Minibinder variants against a Ferrimonas DUF2057 domain-containing protein

The starting design is a 65-residue minibinder that lays its fifth strand alongside a strand of its target, a DUF2057 domain-containing protein from Ferrimonas.

Starting design: QEYYFSKDAEFDILFKYDGESFYAEAEGESPEFDAVDPDGNPHRFRLLEFDEEDEVYSMRVRLLD

Target: MKARYWPLMALFCPLAMAGELHLPEGFYATAVNGQAVSPHQNRLNLGSGRQVVTLRYANPYLFHKEFHEVLVSAPLYLVFDASNQHYRISATLPTELEAARRFARDPEFSLTSQQQPIPYQTYRYNQAVNALLSR

A model of the two together, with the target as the first chain:
């Protein structure tokens, strides 16, 4: 009889407490830690420790009645250390087309948890490759 | 004047159209493309203008019925 080590709920594995990242209108994600996510989601599940979130700015406003202007930034790689907290990205988005074009070249945002600023870095593709190789 | 994605063009963009969100993974050469809404339903759009400068995509699009 070899089953005496099994009664301890061998499947009891405390799930790692997962943080969450909330994205504002005008920002979307395509990946978290290299795993694709639906860009329609504005609440992302995070792991613990160093997180890499692939973001883009996308214009959420209508600037022209006959044609819809689509304005999308290059990917931004957000890197920060996460725990089981609720993180929030916030941004003041431009409401006019030419300001939005300038914003899209280098989108600015803040990262907070419980209204406290969180240290983070943002990278473009070349910078992200360098940062990933150093960790 | 018509604009096309090149055959090797790739982009994955989210955009707003009439207050709804749409997501497109465009590949290939066509003045038309599909984008999906949050429920996963495809919708057909026409690319009216396209420009990529300083790594920013700038487009004008029109929903086709």
């Amino acid at each position: 009889m070899k089953a005496r080590y099994w009664p301890l709920m061998a499947l009891f594995c405390p799930l790692a407490m997962a943080g969450e990242l909330h994205l504002p209108e005008g920002f979307y994600a395509t990946a978290v830690n290299g795993q694709a996510v639906s860009p329609h989601q504005n609440r992302l599940n995070l792991g613990s420790g160093r997180q890499v979130v692939t973001l883009r700015y996308a214009n959420p406003y209508l600037f022209h009645k006959e044609f819809h202007e689509v304005l999308v930034s290059a990917p931004l790689y957000l890197v920060f250390d996460a725990s089981n907290q609720h993180y929030r990205i916030s941004a003041t988005l431009p409401t006019e087309l030419e300001a939005a074009r300038r914003f899209a070249r280098d989108p600015e945002f803040s990262l907070t948890s419980q209204q406290q600023p969180i240290p983070y870095q943002t990278y473009r593709y070349n910078q992200a490759v360098n940062a990933l190789l150093s960790r | 004047q018509e604009y096309y994605f090149s055959k090797d063009a790739e982009f994955d963009i989210l955009f707003k159209y009439d207050g709804e969100s749409f997501y497109a993974e465009a590949e290939g050469e066509s003045p038309e493309f599909d984008a999906v809404d949050p429920d996963g339903n495809p919708h057909r759009f026409r690319l009216l203008e396209f420009d990529e400068e300083d790594e920013v995509y700038s487009m004008r699009v029109r929903l086709l019925d």

Binder Glu55, Tyr57, Met59 and Val61 pair backbone to backbone with target Ala74, Val72, Val70 and His68. The binder's first strand sets Ile13, Leu14 and Phe15 against target Val72, Tyr28 and Val70, while binder Tyr23 and Pro38 meet the target loop bearing His40. Salt bridges flank these contacts. All structures and outcomes here are computed predictions of the interface and its quality, with no experimental support. Each mutant is made from and compared with the best design so far, called the reference.

1. E55D leaves predicted affinity about the same, and is not kept. This binder loop residue retains its backbone hydrogen bond with target Ala74, but the shorter aspartate loses the salt bridge to target Arg124, which suggests that the bridge contributes little.

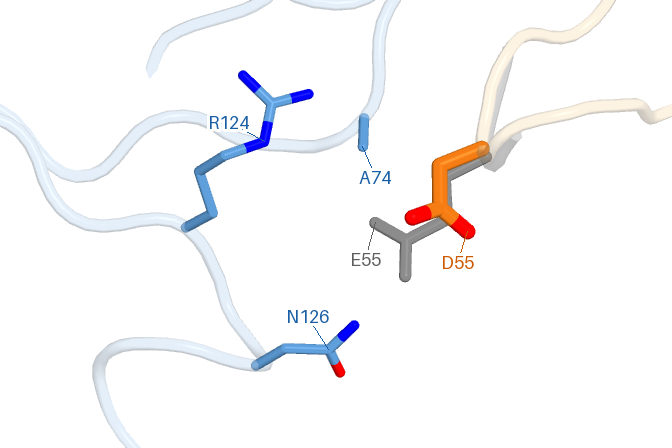
E55D beside target Ala74, Arg124 and Asn126, with the old side chain gray, the new one orange and target residues blue. Here and below, any dashes link polar atoms that lie close in one sampled model; a bond that most other predictions lack is treated as absent in the text.

2. Y23K outperforms the reference in silico and replaces it. On the binder's second strand, lysine rests against target Pro39 and His40 just as tyrosine does. An aromatic ring seems unnecessary here, though the contacts do not explain the gain.

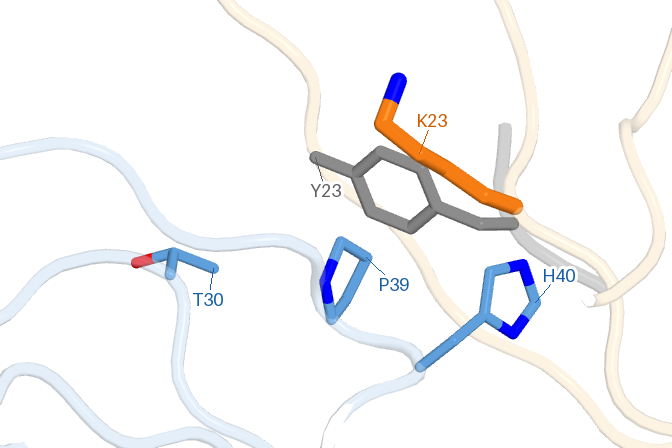
Y23K with target Thr30, Pro39 and His40.

3. I13V, F22K and D37G bring a large predicted loss. In the reference, binder Ile13 touches target Val72, while binder Phe22 grazes target His40 and binder Asp37 makes a backbone hydrogen bond to it. The mutant cannot be placed reliably on the target. Replacing a strand aromatic with a charge and adding a flexible glycine may unsettle the fold, but the effects cannot be separated.

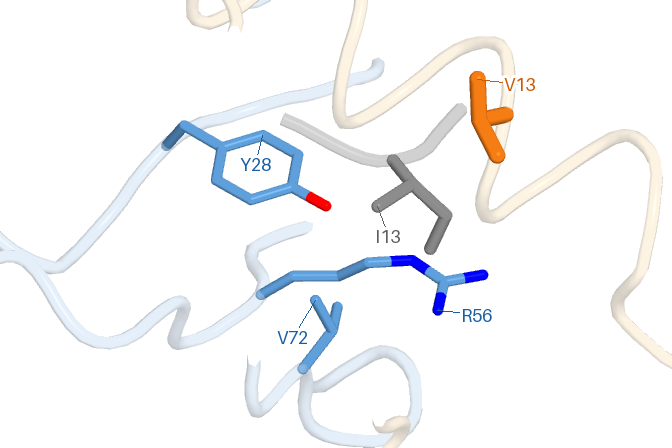
I13V overlaid on the reference pose, with target Tyr28, Arg56 and Val72.

4. With I13Q and M59H, predicted affinity decreases sharply. Binder Ile13 and Met59 cover target Val72 and Val70 in the reference, and the mutant has no dependable modelled position. Both replacements are more polar, probably a poor match for valine side chains, which offer no hydrogen bonds.

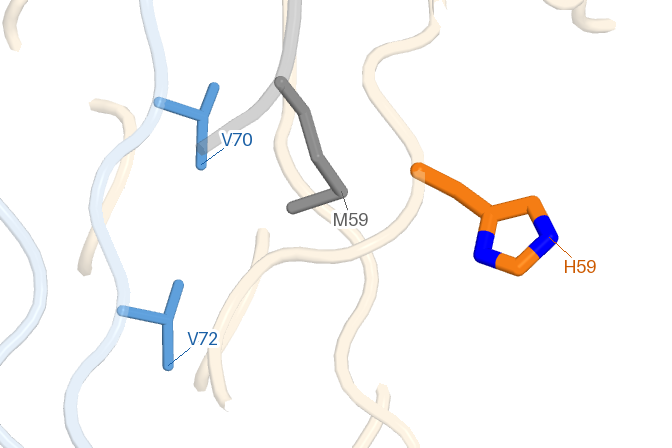
M59H overlaid on the reference pose, with target Val70 and Val72.

5. The I13V and Y57R mutant underperforms by a wide margin in silico. Binder Val13 still touches target Val72, and binder Arg57 keeps the backbone pairing with it. However, the new arginine lies close to target Arg56. Charge repulsion is a plausible cause, although the smaller valine may contribute.

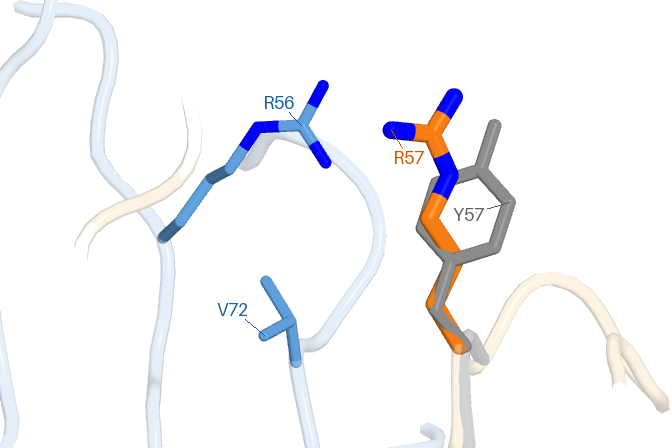
Y57R with target Arg56 and Val72.

6. K16G with E55K gives a large predicted loss. Binder Lys16 forms a salt bridge with target Glu25 and leans on target Pro60, whereas glycine holds no lasting contact. Binder Lys55 keeps the backbone bond to target Ala74, but the binder shifts and loses contacts with target Tyr28, Thr30 and His68. Glycine may loosen the first strand, and the charge reversal could add to the cost.

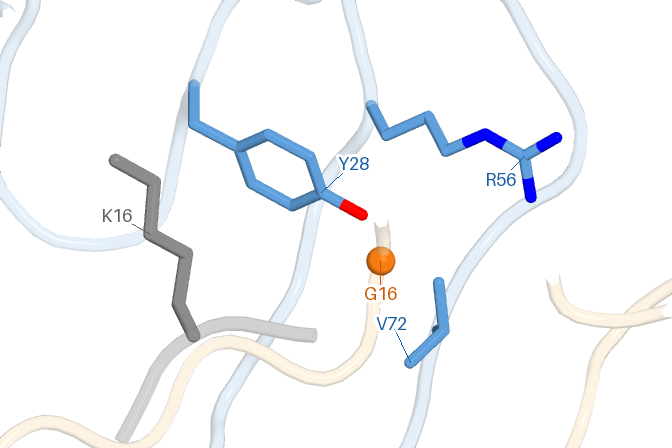
K16G with the reference binder overlaid on the mutant's pose, showing target Tyr28, Arg56 and Val72.

7. I13F and M59F increase predicted affinity, and this mutant becomes the reference. Binder Phe13 keeps isoleucine's contact with target Val72 and also reaches target Arg56. Binder Phe59 spans target Val70 and Val72, where methionine meets only the former, and binder Tyr57 now settles against target Val72 and Ser73. The larger rings probably cover the hydrophobic patch more fully, though neither can be credited alone.

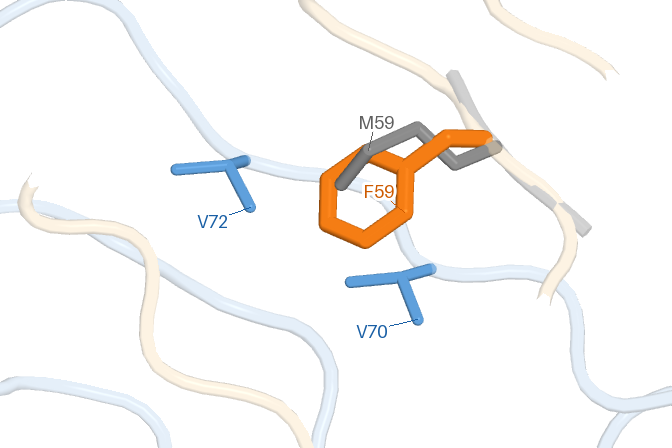
M59F with target Val70 and Val72.

8. D12P, K23V and F59M yield a predicted gain, and all are carried forward alongside Phe13. In the loop before the binder's first strand, Pro12 gives up aspartate's salt bridge to target Arg56, but gains a backbone hydrogen bond to that residue and contact with target Pro39. Nearby, binder Glu10 adds a backbone bond to target Arg56 and touches target Pro75. Binder Val23 meets target Pro39 and His40, where the outgoing reference's lysine meets only Pro39. The restored binder Met59 does not reach target Val72. Proline may hold the loop in a favorable shape, but its effect is not isolated.

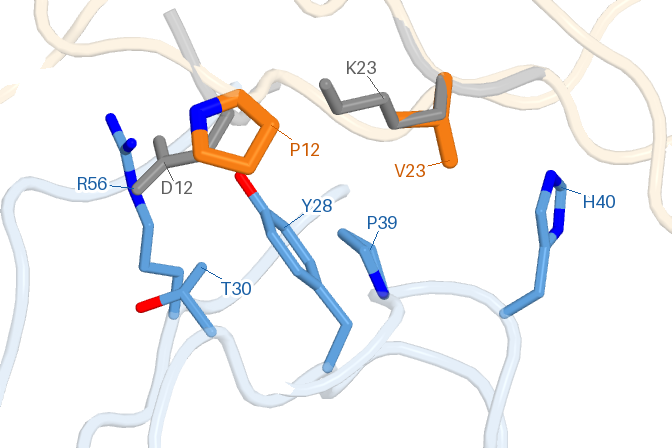
D12P and K23V with target Tyr28, Thr30, Pro39, His40 and Arg56.

9. F15M markedly underperforms the reference in silico. Methionine still contacts target Val70 from the first strand, but the binder's Glu10–Pro12 loop loses its backbone bonds to target Arg56 and its contact with target Pro75. The broad, rigid ring may support this region in a way that a flexible chain cannot.

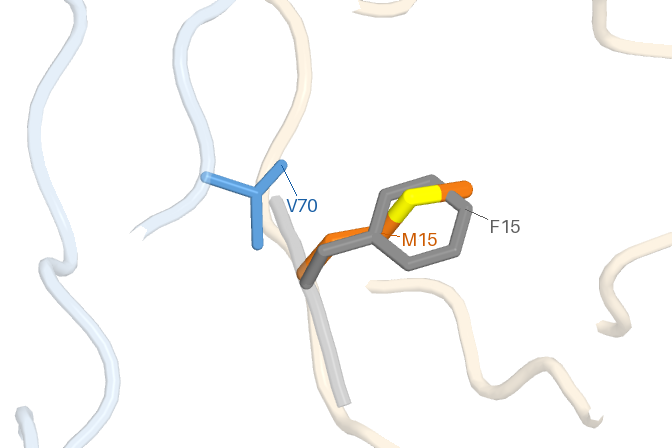
F15M with target Val70.

10. F13H causes a steep decrease in predicted affinity. Phenylalanine lies against target Arg56 and Val72, whereas histidine only brushes the arginine, and the binder's Glu10–Pro12 loop loses its hold on target Arg56 and Pro75. This lone mutation suggests that a ring is not enough here: the side chain should also be hydrophobic.

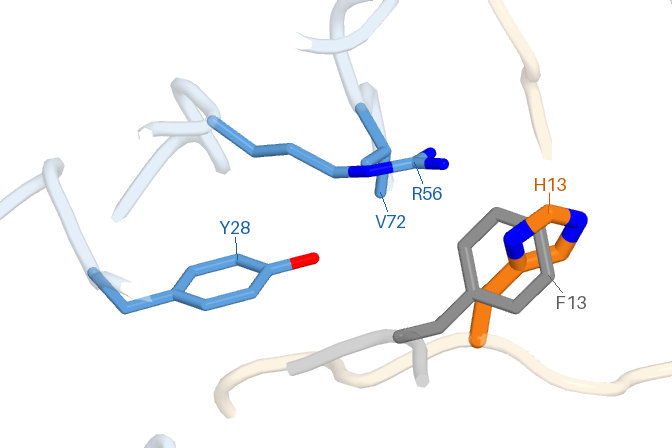
F13H with target Tyr28, Arg56 and Val72.

11. For D37A, Y57F and R60K, the predicted loss is large. In the reference, binder Asp37 has a backbone bond to target His40, binder Tyr57 pairs with and covers target Val72, and binder Arg60 rests on target Phe67 while bridging to target Glu69. No reliable complex emerges for the mutant, so the cause is unresolved.

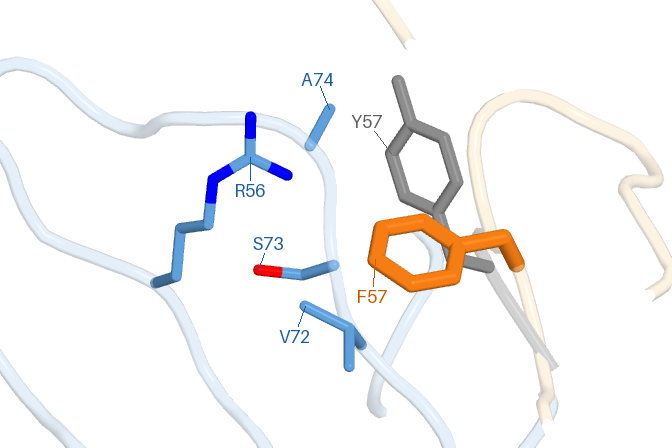
Y57F overlaid on the reference pose, with target Arg56, Val72, Ser73 and Ala74.

12. Y17K and M59R together underperform in silico. On the first strand, binder Lys17 loses tyrosine's contact with target His68. Binder Arg59 keeps the backbone bond to target Val70 but no longer covers its side chain. New contacts with target Tyr77 and Tyr125 appear as the binder's Glu10–Pro12 loop loses its bonds to target Arg56. Charged side chains seem poor substitutes for the lost packing.

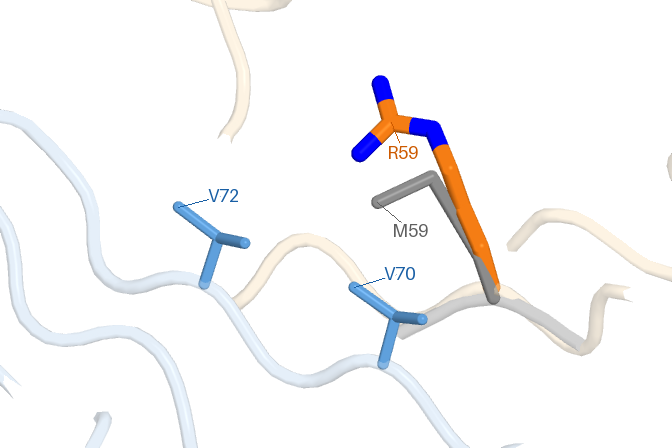
M59R with target Val70 and Val72.

13. With Y17Q and P38S, predicted affinity decreases greatly. Binder Gln17 stays against target His68 and adds a hydrogen bond, and binder Ser38 touches target His40 as proline does, so the local contacts do not explain the result. Elsewhere, binder Phe11 meets target Arg56 and Val72, and its loop loses the backbone bonds to that arginine, which may matter more.

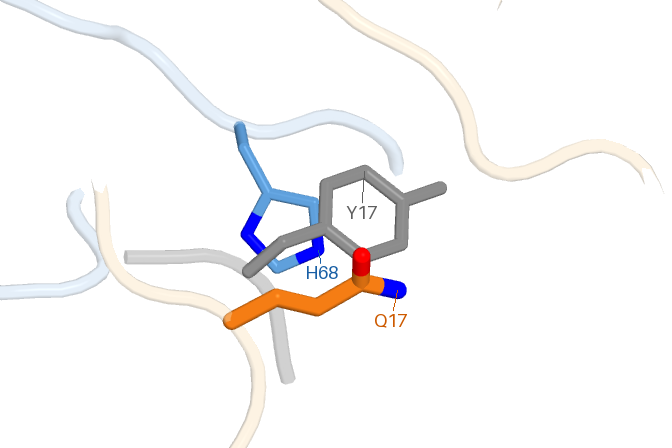
Y17Q with target His68.

14. L14E, Y17Q and E55I produce a heavy predicted loss. Binder Glu14 keeps leucine's contacts with target Tyr28 but not with target Pro39. Binder Gln17 has no stable contact this time, and neighboring Asp18 loses its hydrogen bonds to target His68. Binder Ile55 retains only the backbone bond to target Ala74. A charge on a largely nonpolar surface and a looser hold on the histidine could both contribute.

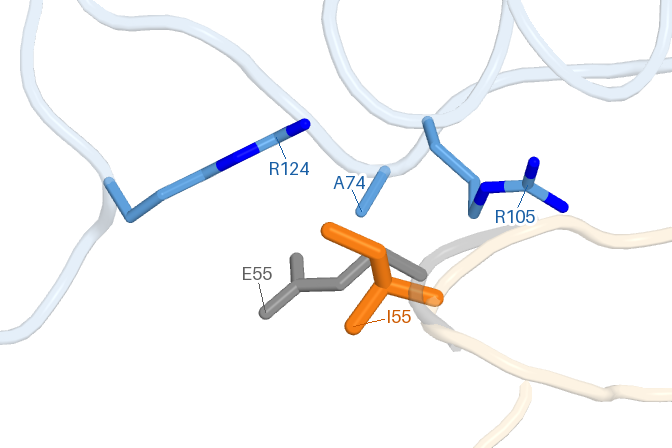
E55I with target Ala74, Arg105 and Arg124.

15. The Y17F and R60K mutant strongly underperforms in silico. Binder Phe17 loses steady contact with target His68, and binder Lys60 touches target Phe67 and Glu69 without arginine's salt bridge. The binder shifts, its Ser58 bonds to target Glu69, and its Glu10–Pro12 loop loses the bonds to target Arg56. Although both mutations are conservative, the tyrosine hydroxyl, the arginine guanidinium group or both appear to matter.

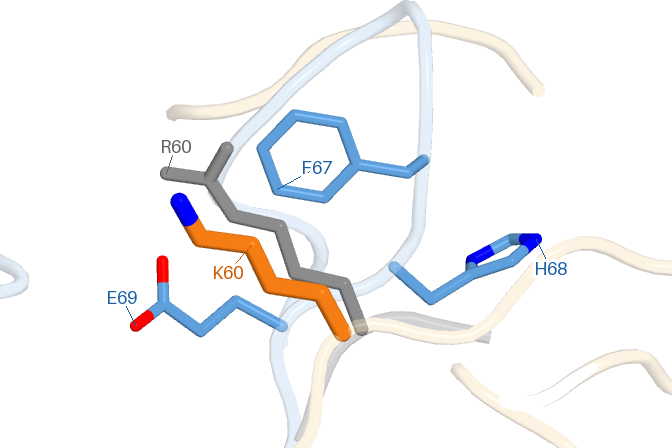
R60K with target Phe67, His68 and Glu69.

16. F13Q and P38Y lead to a large predicted loss. In the reference, binder Phe13 covers target Arg56 and Val72, and binder Pro38 sits against target His40. The mutant's placement is too uncertain to assign contacts. The loss fits the other polar replacements at position 13, though a bulky tyrosine could also disturb the loop at 38.

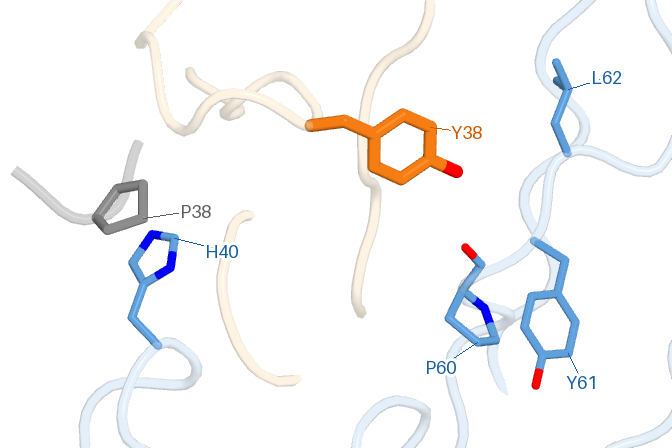
P38Y overlaid on the reference pose, with target His40, Pro60, Tyr61 and Leu62.

The best design overall is mutant 8, which differs from the start by D12P, I13F and Y23V. It far outperforms the starting design in silico, and its interface is predicted with confidence.

Final design: QEYYFSKDAEFPFLFKYDGESFVAEAEGESPEFDAVDPDGNPHRFRLLEFDEEDEVYSMRVRLLD

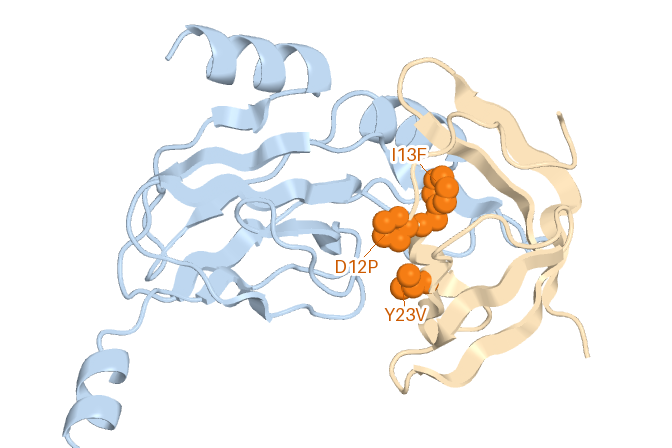
The final complex, with the target pale blue, the binder pale orange and side chains that differ from the start as orange spheres.

The predictions favor a binder that pairs its backbone at positions 55, 57, 59 and 61 with the target's His68–Ala74 stretch and covers target Val70 and Val72 with hydrophobic side chains. Binder Phe13 and Phe15 have the clearest support, from single mutations, while methionine and phenylalanine at 59 both occur in improved designs. Binder position 23 needs no aromatic ring, and 55 accepts either acidic residue.

Less certainly, because the evidence comes from combined mutations, the predictions favor binder Pro12 near target Arg56, Leu14 on target Tyr28 and Pro39, Tyr17 on target His68 and Pro38 on target His40, with binder Lys16 and Arg60 bridging to target Glu25 and Glu69. They disfavor polar or charged side chains over the target valines, a positive charge beside target Arg56, and changes that detach the binder's Glu10–Pro12 loop.